The binder covers a surface of the chromosome partitioning protein ParA from Vibrio vulnificus made of two helices and the loop between them. One helix mixes charged, polar and aliphatic side chains, while the loop and the other helix are rich in aromatic rings, mostly tyrosine and histidine.

Target sequence: MSQNNSSLIGEFSSLDSRIAETEENIRRLNVTLTKTYFHPQYLEHCRGYLAHYETVLEELKSLKKAKDKSKM

Starting design, a 76-residue minibinder with three helices: SKEEREEREQEVKNAISKIRKSPENLEEVKRQVKMMEELLESAEKQPKHDEKNKEFIKALKKDIKAQKKVIKEFEN

Predicted complex (target, then binder):
């Protein structure tokens, strides 16, 4: 089974919180990447982290959508 | 490695030089350190099994330390 549902276990009660925290982190990273005074190595780390969290956010939103539909 | 540490030290020295040329840049660097620390706190709230996040946390801590040295060097 290549799809991984294990990240969902124990996190359903806090899914909205996880989404909000991930969105805030993405917002902070986008602001960071507009600044010109950070050294290049830090900015490269931030670009990689931003891409990672955008993937995480999409997965969390997909899970929330599926969870909301199953309750209806 | 010593070469990687020397590169980081050179980056810190370059940042200090820019701050000494423009005091406005010091205030921006202080604001950016606060942003880095808030980002670290947010990153530490993520799942602990996220390997990419763990590596980012380690790198971010080193980057924060380097930026704080820039501020301290300017203020002395």
């Amino acid at each position: 089974m290549s799809q991984n549902n294990s990240s969902l276990i124990g996190e359903f009660s806090s899914l909205d919180s996880r989404i909000a925290e991930t969105e805030e982190n993405i917002r902070r990273l986008n602001v960071t990447l507009t600044k010109t005074y950070f050294h290049p190595q830090y900015l490269e780390h931030c670009r990689g982290y931003l891409a990672h969290y955008e993937t995480v956010l999409e997965e969390l939103k997909s899970l929330k959508k599926a969870k909301d539909k199953s309750k209806m | 490695s010593k070469e990687e540490r020397e590169e980081r030290e050179q980056e810190v020295k370059n940042a200090i030089s820019k701050i000494r040329k423009s005091p406005e840049n010091l205030e921006e660097v202080k604001r950016q350190v606060k942003m880095m620390e808030e980002l670290l706190e947010s990153a530490e709230k993520q799942p602990k099994h996220d390997e990419k996040n763990k590596e980012f946390i380690k790198a971010l801590k080193k980057d924060i330390k380097a930026q704080k040295k820039v501020i301290k060097e300017f203020e002395n």

At the start, binder helix 2 runs along target E21, R28, L29, V31 and T32, and binder helix 3 faces target Y42, H45, Y49, H52 and Y53. The binder loop joining these helices lies near target R18, H52 and Y53, while target Y37 and F38 mark the other end of the site.

Every structure and outcome here is computed, and none is measured. Each variant is made from the best design so far and compared with it.

## Variant 1: D50E

Under D50E, predicted binding to the target is impaired. In the binder loop, D50 hydrogen-bonds to target H52. Glutamate keeps the charge but carries it one carbon farther out, which may fit poorly here. The variant cannot be placed reliably on the target, however, so that explanation is tentative. D50 stays.

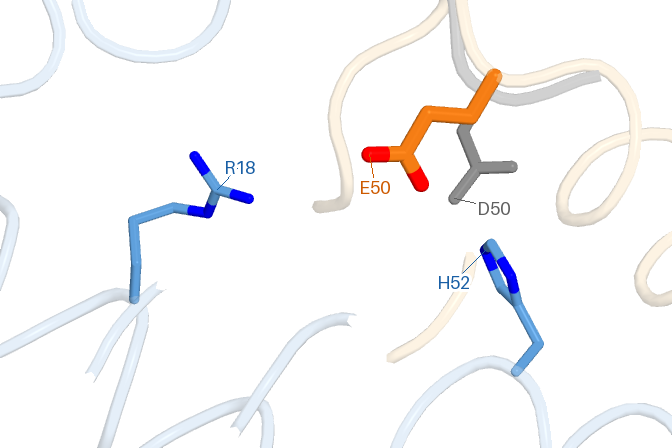
D50E near target R18 and H52, with the variant laid onto the earlier design's pose, the old side chain gray, the new one orange and target residues blue. Throughout, dashed lines are the polar contacts of just the one model drawn; the discussion ignores those that don't recur across predictions.

## Variant 2: R31E

Introduce R31E and the prediction is an improvement in binding. Neither side chain at this helix 2 position makes a lasting contact with the target, although binder E11 now rests against target H39. Reversing the charge may suit the positive R28 and K35 of the target, but no direct contact explains the gain. R31E is carried forward.

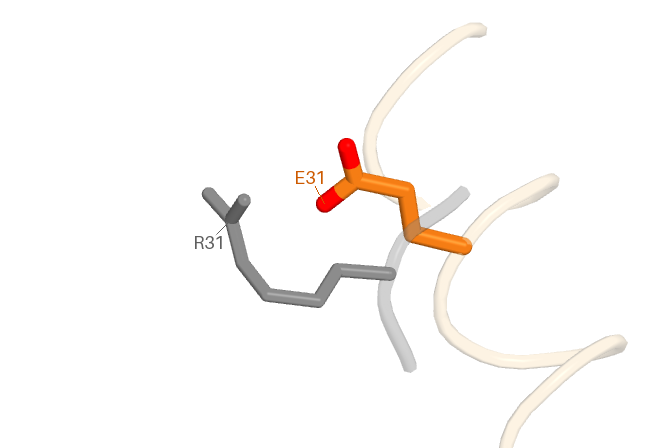
R31E on the binder, with no target residue close enough to be drawn.

## Variant 3: Q32T and P47K

The variant with Q32T and P47K shows poorer predicted binding. On helix 2, Q32 lies against target Y37, whereas the shorter, branched threonine meets target T36. In the binder loop, proline's contact with target R18 disappears, and lysine brings a positive charge toward that arginine. Either substitution could be responsible, and neither is kept.

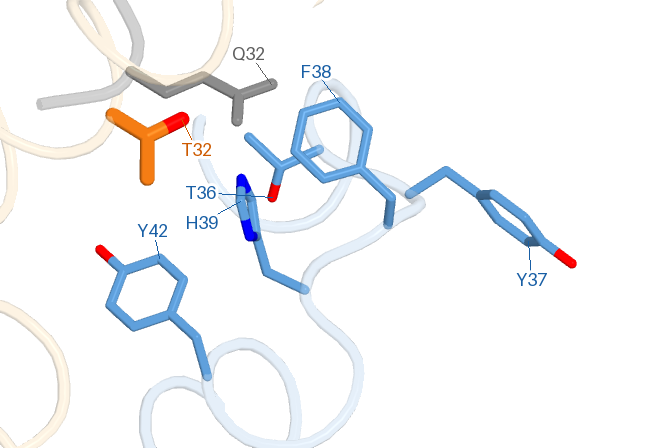
Q32T with target T36, Y37, F38, H39 and Y42.

## Variant 4: P47D and A59E

Where P47D and A59E are made together, the binder's computed affinity climbs. Packing does not explain it: loop residue P47 sits against target R18 and helix 3 residue A59 against target H45, and their replacements only graze the same partners. The new negative charges may complement that arginine and histidine at a distance. The credit cannot be divided, and both substitutions join the best design so far.

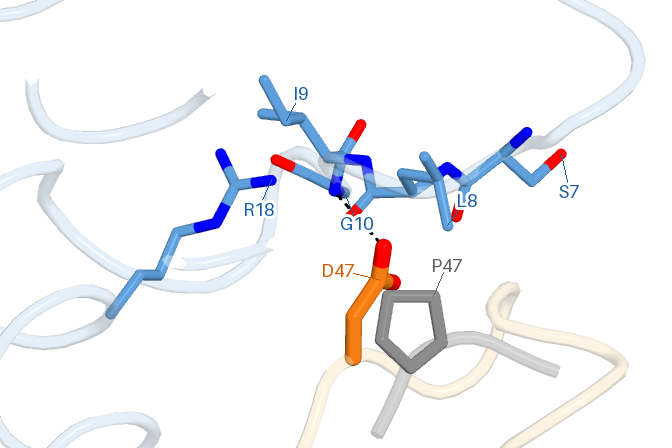
P47D with target R18 and the stretch from S7 to G10.

## Variant 5: Q46H

Binding is modelled for Q46H, which hurts it badly. In the binder loop, Q46 hydrogen-bonds to target T22 and leans on target Y53. Histidine gives up both for target R18. The binder shifts, gaining hydrogen bonds from its Q32 to target T32 and Y42, but losing helix 1 contacts with target F38, P40 and Q41. A rigid ring probably cannot match the reach of glutamine's amide, and Q46 is retained.

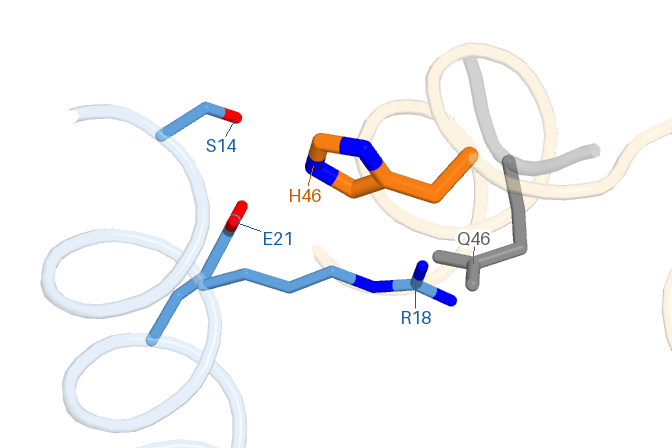
Q46H with target S14, R18 and E21, the old binder laid onto the new pose.

## Variant 6: E11F

With E11F, binding is predicted to be impaired. From helix 1, E11 lies along target H39, P40 and Q41, hydrogen-bonding to H39 and to the backbone of Q41. Phenylalanine keeps only the packing against H39. Target F38 gains contact with binder M35 and M36 but loses binder K18 and N25. The site seems to prefer a hydrogen-bond acceptor to a nonpolar ring, and E11 remains.

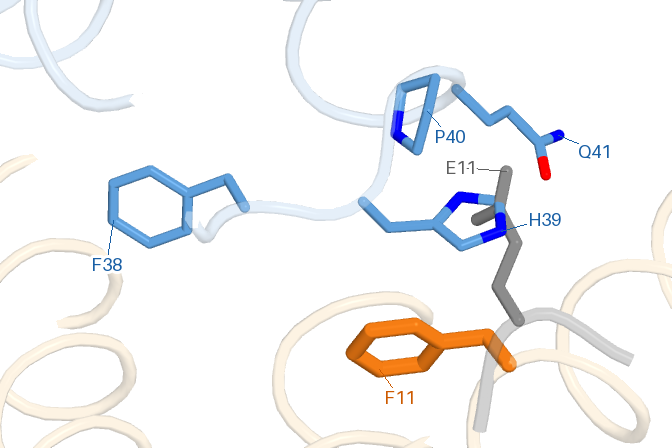
E11F with target F38, H39, P40 and Q41.

## Variant 7: H49D

Introducing H49D brings no real shift in computed binding. Neither histidine nor aspartate at this loop position engages the target consistently, which probably explains the tolerance. It also suggests that extra negative charge does not help everywhere on the binder. The substitution is not adopted.

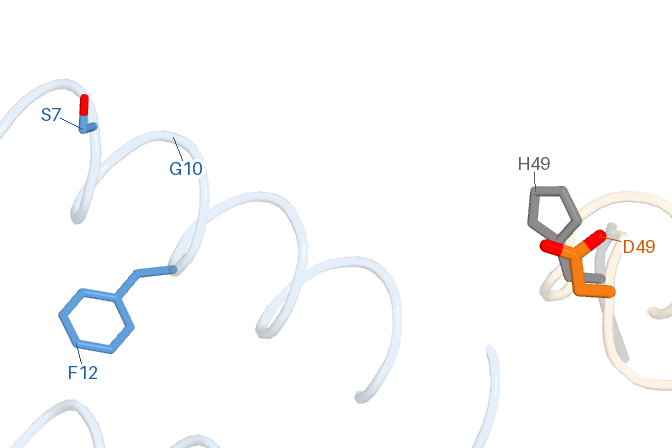
H49D with target S7, G10 and F12.

## Variant 8: Q67Y

The Q67Y variant shows essentially unchanged predicted binding. On helix 3, Q67 touches target H39. Tyrosine adds packing against target F38 and hydrogen bonds to both the side chain and backbone of H39. Helix 1 gains contacts too, but its E11 loses packing against target H39 and P40 and its bond to the Q41 backbone. Gains and losses appear to cancel, and Q67 stays.

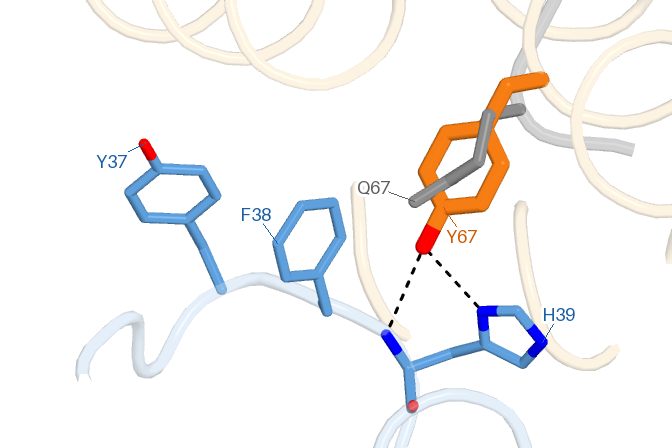
Q67Y with target Y37, F38 and H39.

## Variant 9: D47M and K52T

Where D47M and K52T are combined, predicted affinity falls sharply. Methionine removes the charge at loop position 47 and its faint contact with target R18. On helix 3, K52 lies against target H52, which the shorter threonine hardly reaches. Binder Q46 also leaves target Y53, and binder D50 loses its hydrogen bond to target H52. The loop's hold seems to loosen, though neither substitution can be blamed alone. Both are dropped.

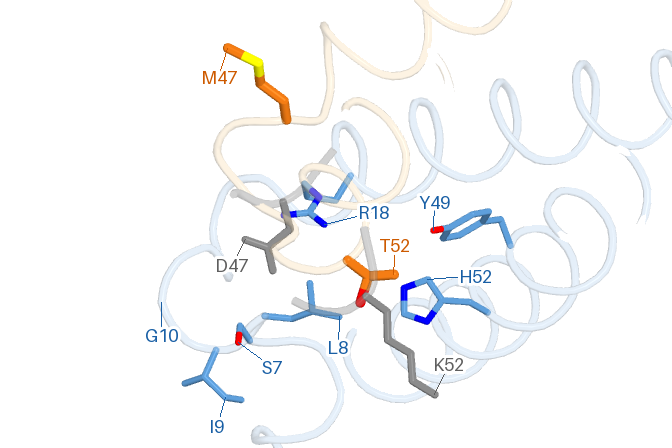
K52T and D47M with target R18, Y49, H52 and the stretch from S7 to G10.

## Variant 10: S42Y

Binding is computed for S42Y, which hurts it severely. The small serine on helix 2 hydrogen-bonds to target N25. The tyrosine bonds to N25 through backbone instead and spreads over target E24 and R28, while distant contacts with target F38 and P40 are lost. A plausible reading is that bulk here disturbs how the rest of the binder sits. S42 is kept.

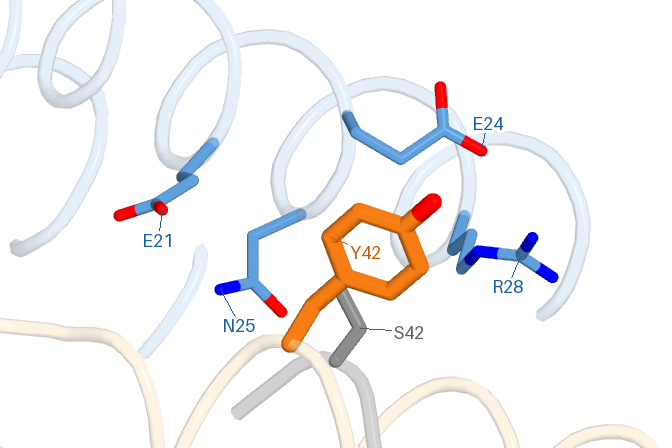
S42Y with target E21, E24, N25 and R28.

## Variant 11: K52V

Under K52V, modelled binding is preserved. Valine maintains this helix 3 position's contact with target H52 and adds target Y49. Elsewhere, binder E28 gains target Y37 while binder E11 loses some packing. Lysine's charge therefore seems dispensable when a hydrocarbon surface still meets the target's rings. With no clear gain, the best design so far keeps K52.

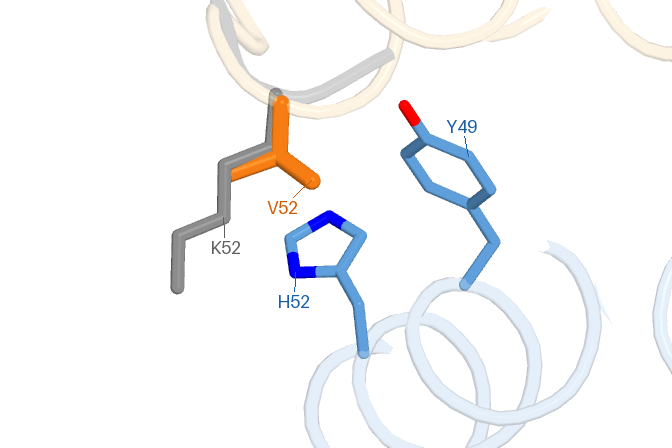
K52V with target Y49 and H52.

## Variant 12: D50S

Introduce D50S and expected binding stays about the same. Serine loses the loop's hydrogen bond and packing with target H52, and the binder settles into a different position. Some helix 1 contacts go, but binder E7 hydrogen-bonds to target Q41 and binder E28 forms a salt bridge with target K35, perhaps in compensation. Losing the H52 bond is thus unlikely to be the whole explanation for D50E. D50S is not carried forward.

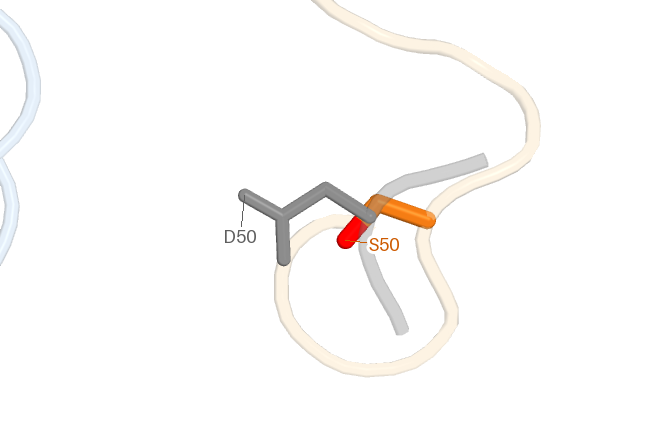
D50S, with the old binder laid onto the new pose and no target residue close enough to be drawn.

## Variant 13: M36L

The M36L variant shows much poorer predicted binding. M36 extends from helix 2 to target Y42, which leucine only brushes. The binder moves, and its E11 loses contacts with target H39, P40 and Q41, a loss that new hydrogen bonds from binder Q32 apparently cannot offset. Both side chains are hydrophobic, so methionine's length and flexibility are the likely difference. M36 remains.

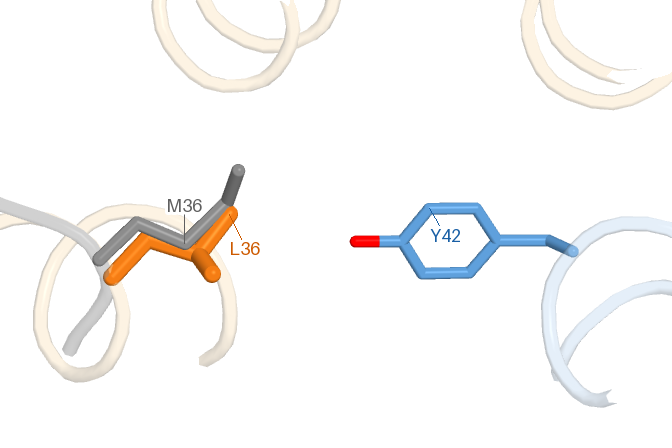
M36L with target Y42, the old binder laid onto the new pose.

## Variant 14: E4S and E11F

Where E4S and E11F are both made, modelled affinity slips. On helix 1, serine gives up the glancing contact of E4 with target Q41, and phenylalanine again loses the hydrogen bonds to target H39 and Q41. E11F is unfavorable alone and could account for the result, with no sign that E4S rescues it. Neither is kept.

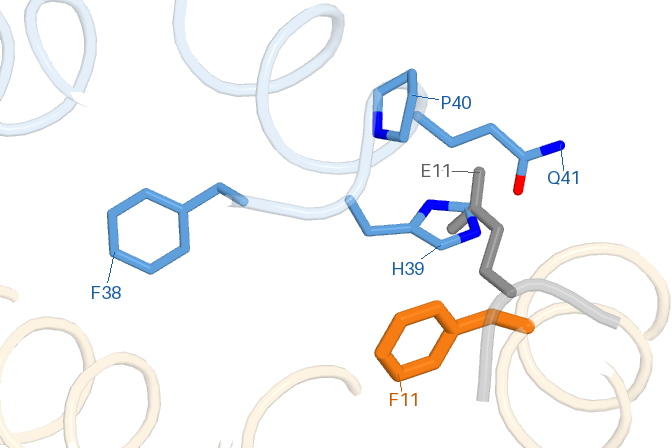
E11F beside target F38, H39, P40 and Q41.

## Variant 15: D63Y

Binding is modelled for D63Y, which helps it. In the best design so far, D63 on helix 3 simply rests against target Y42. Tyrosine keeps that contact, adds packing against target Q41, and hydrogen-bonds to target Q41 and H45. Elsewhere, binder A43 gains a backbone hydrogen bond to target N25. A long aromatic side chain with a polar tip appears well matched to this patch of rings and polar groups. D63Y is carried forward.

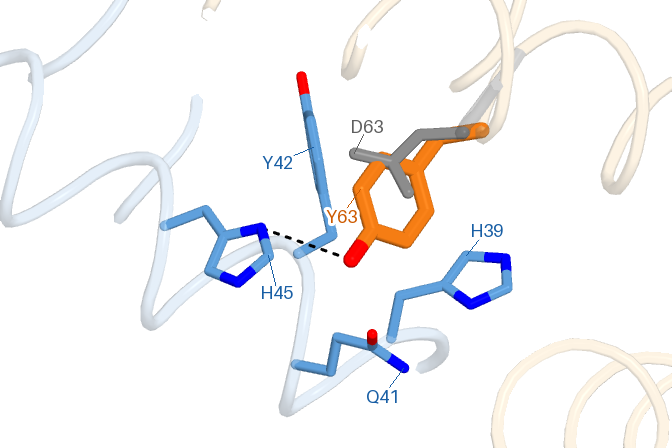
D63Y with target H39, Q41, Y42 and H45.

## Variant 16: E28L and M35F

Under E28L and M35F together, predicted binding is greatly impaired. Both sit on helix 2, and each loses a partner. Binder E28 contacts target Y37 and F38, but leucine reaches only Y37. Binder M35 contacts target V31 and K35, but phenylalanine keeps only K35. The lost charge, the rigid ring or both may be at fault, and the pair is dropped.

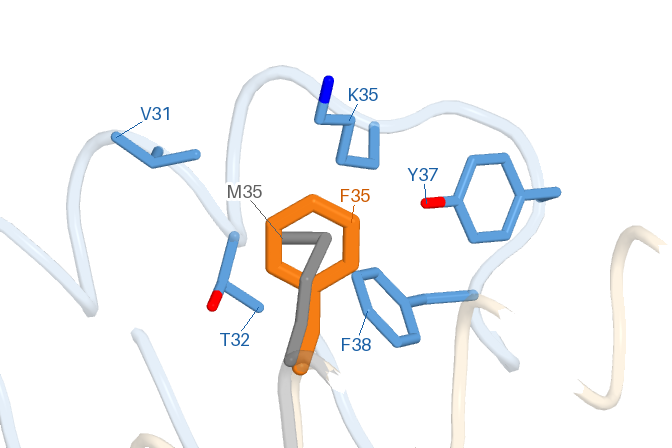
M35F with target V31, T32, K35, Y37 and F38.

## Variant 17: S42R

Introducing S42R brings a decline in computed binding. Like serine, arginine at this helix 2 position hydrogen-bonds to target N25. It adds a salt bridge to target E21 and packing against target E24 and R28, but puts its positive charge close to that of R28. Hydrogen bonds from binder E11, A43 and Y63 to target H39, N25 and H45, respectively, are lost. As with tyrosine, bulk seems to cost more than the local contacts return. S42 stays.

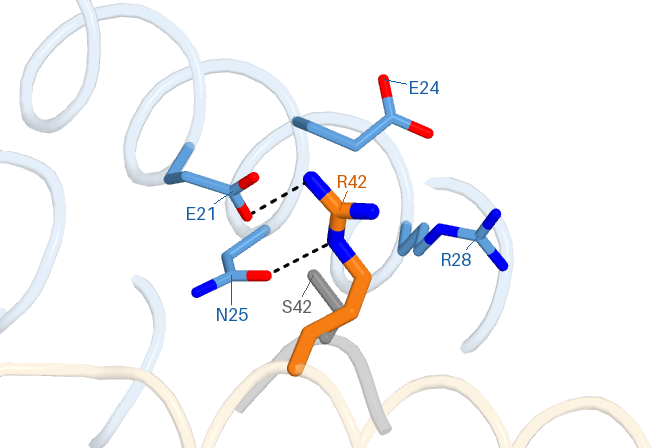
S42R with target E21, E24, N25 and R28.

## The resulting design

The best design overall is variant 15, which carries R31E, P47D, A59E and D63Y. It is predicted to bind far better than the start, and its interface is modelled with confidence.

Its sequence: SKEEREEREQEVKNAISKIRKSPENLEEVKEQVKMMEELLESAEKQDKHDEKNKEFIKELKKYIKAQKKVIKEFEN

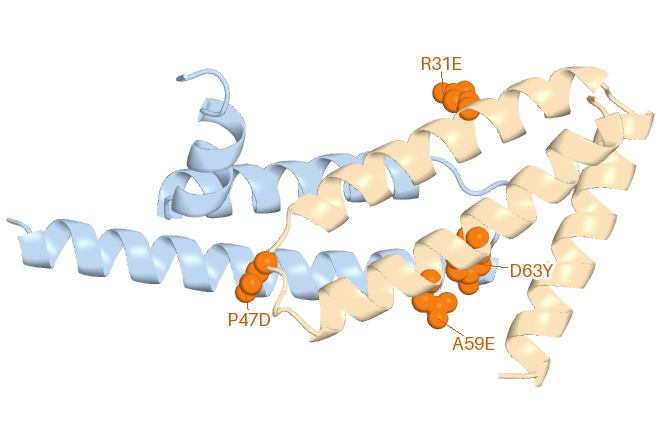
The whole final complex, with the target pale blue, the binder pale orange and the side chains that differ from the start as orange spheres.

At the center of the site, the predictions favor hydrophobic side chains of a particular shape: binder M36 against target Y42, and probably binder M35 against target V31 and K35. Binder L39, F56 and L60 add packing across target L29, Y42, Y49 and Y53, and binder E38 pairs with target R28, although no variant tests these positions.

Around that center, they favor well-placed hydrogen bonds: a glutamate at binder position 11 for target H39, a small serine at 42 for target N25, a glutamine at 46 for target T22, and a tyrosine at 63 for target Q41 and H45. Negative charge is favored at binder position 31, and at 47 and 59 taken together, despite little direct contact. Binder positions 49, 50, 52 and 67 each tolerate at least one alternative.

The substitutions to avoid on the binder, by these predictions, are bulky residues at 42, phenylalanine at 11, histidine at 46, and the seemingly conservative leucine at 36 and glutamate at 50. A larger side chain appears to pay off on this target only when it adds contacts while leaving the existing hydrogen bonds in place.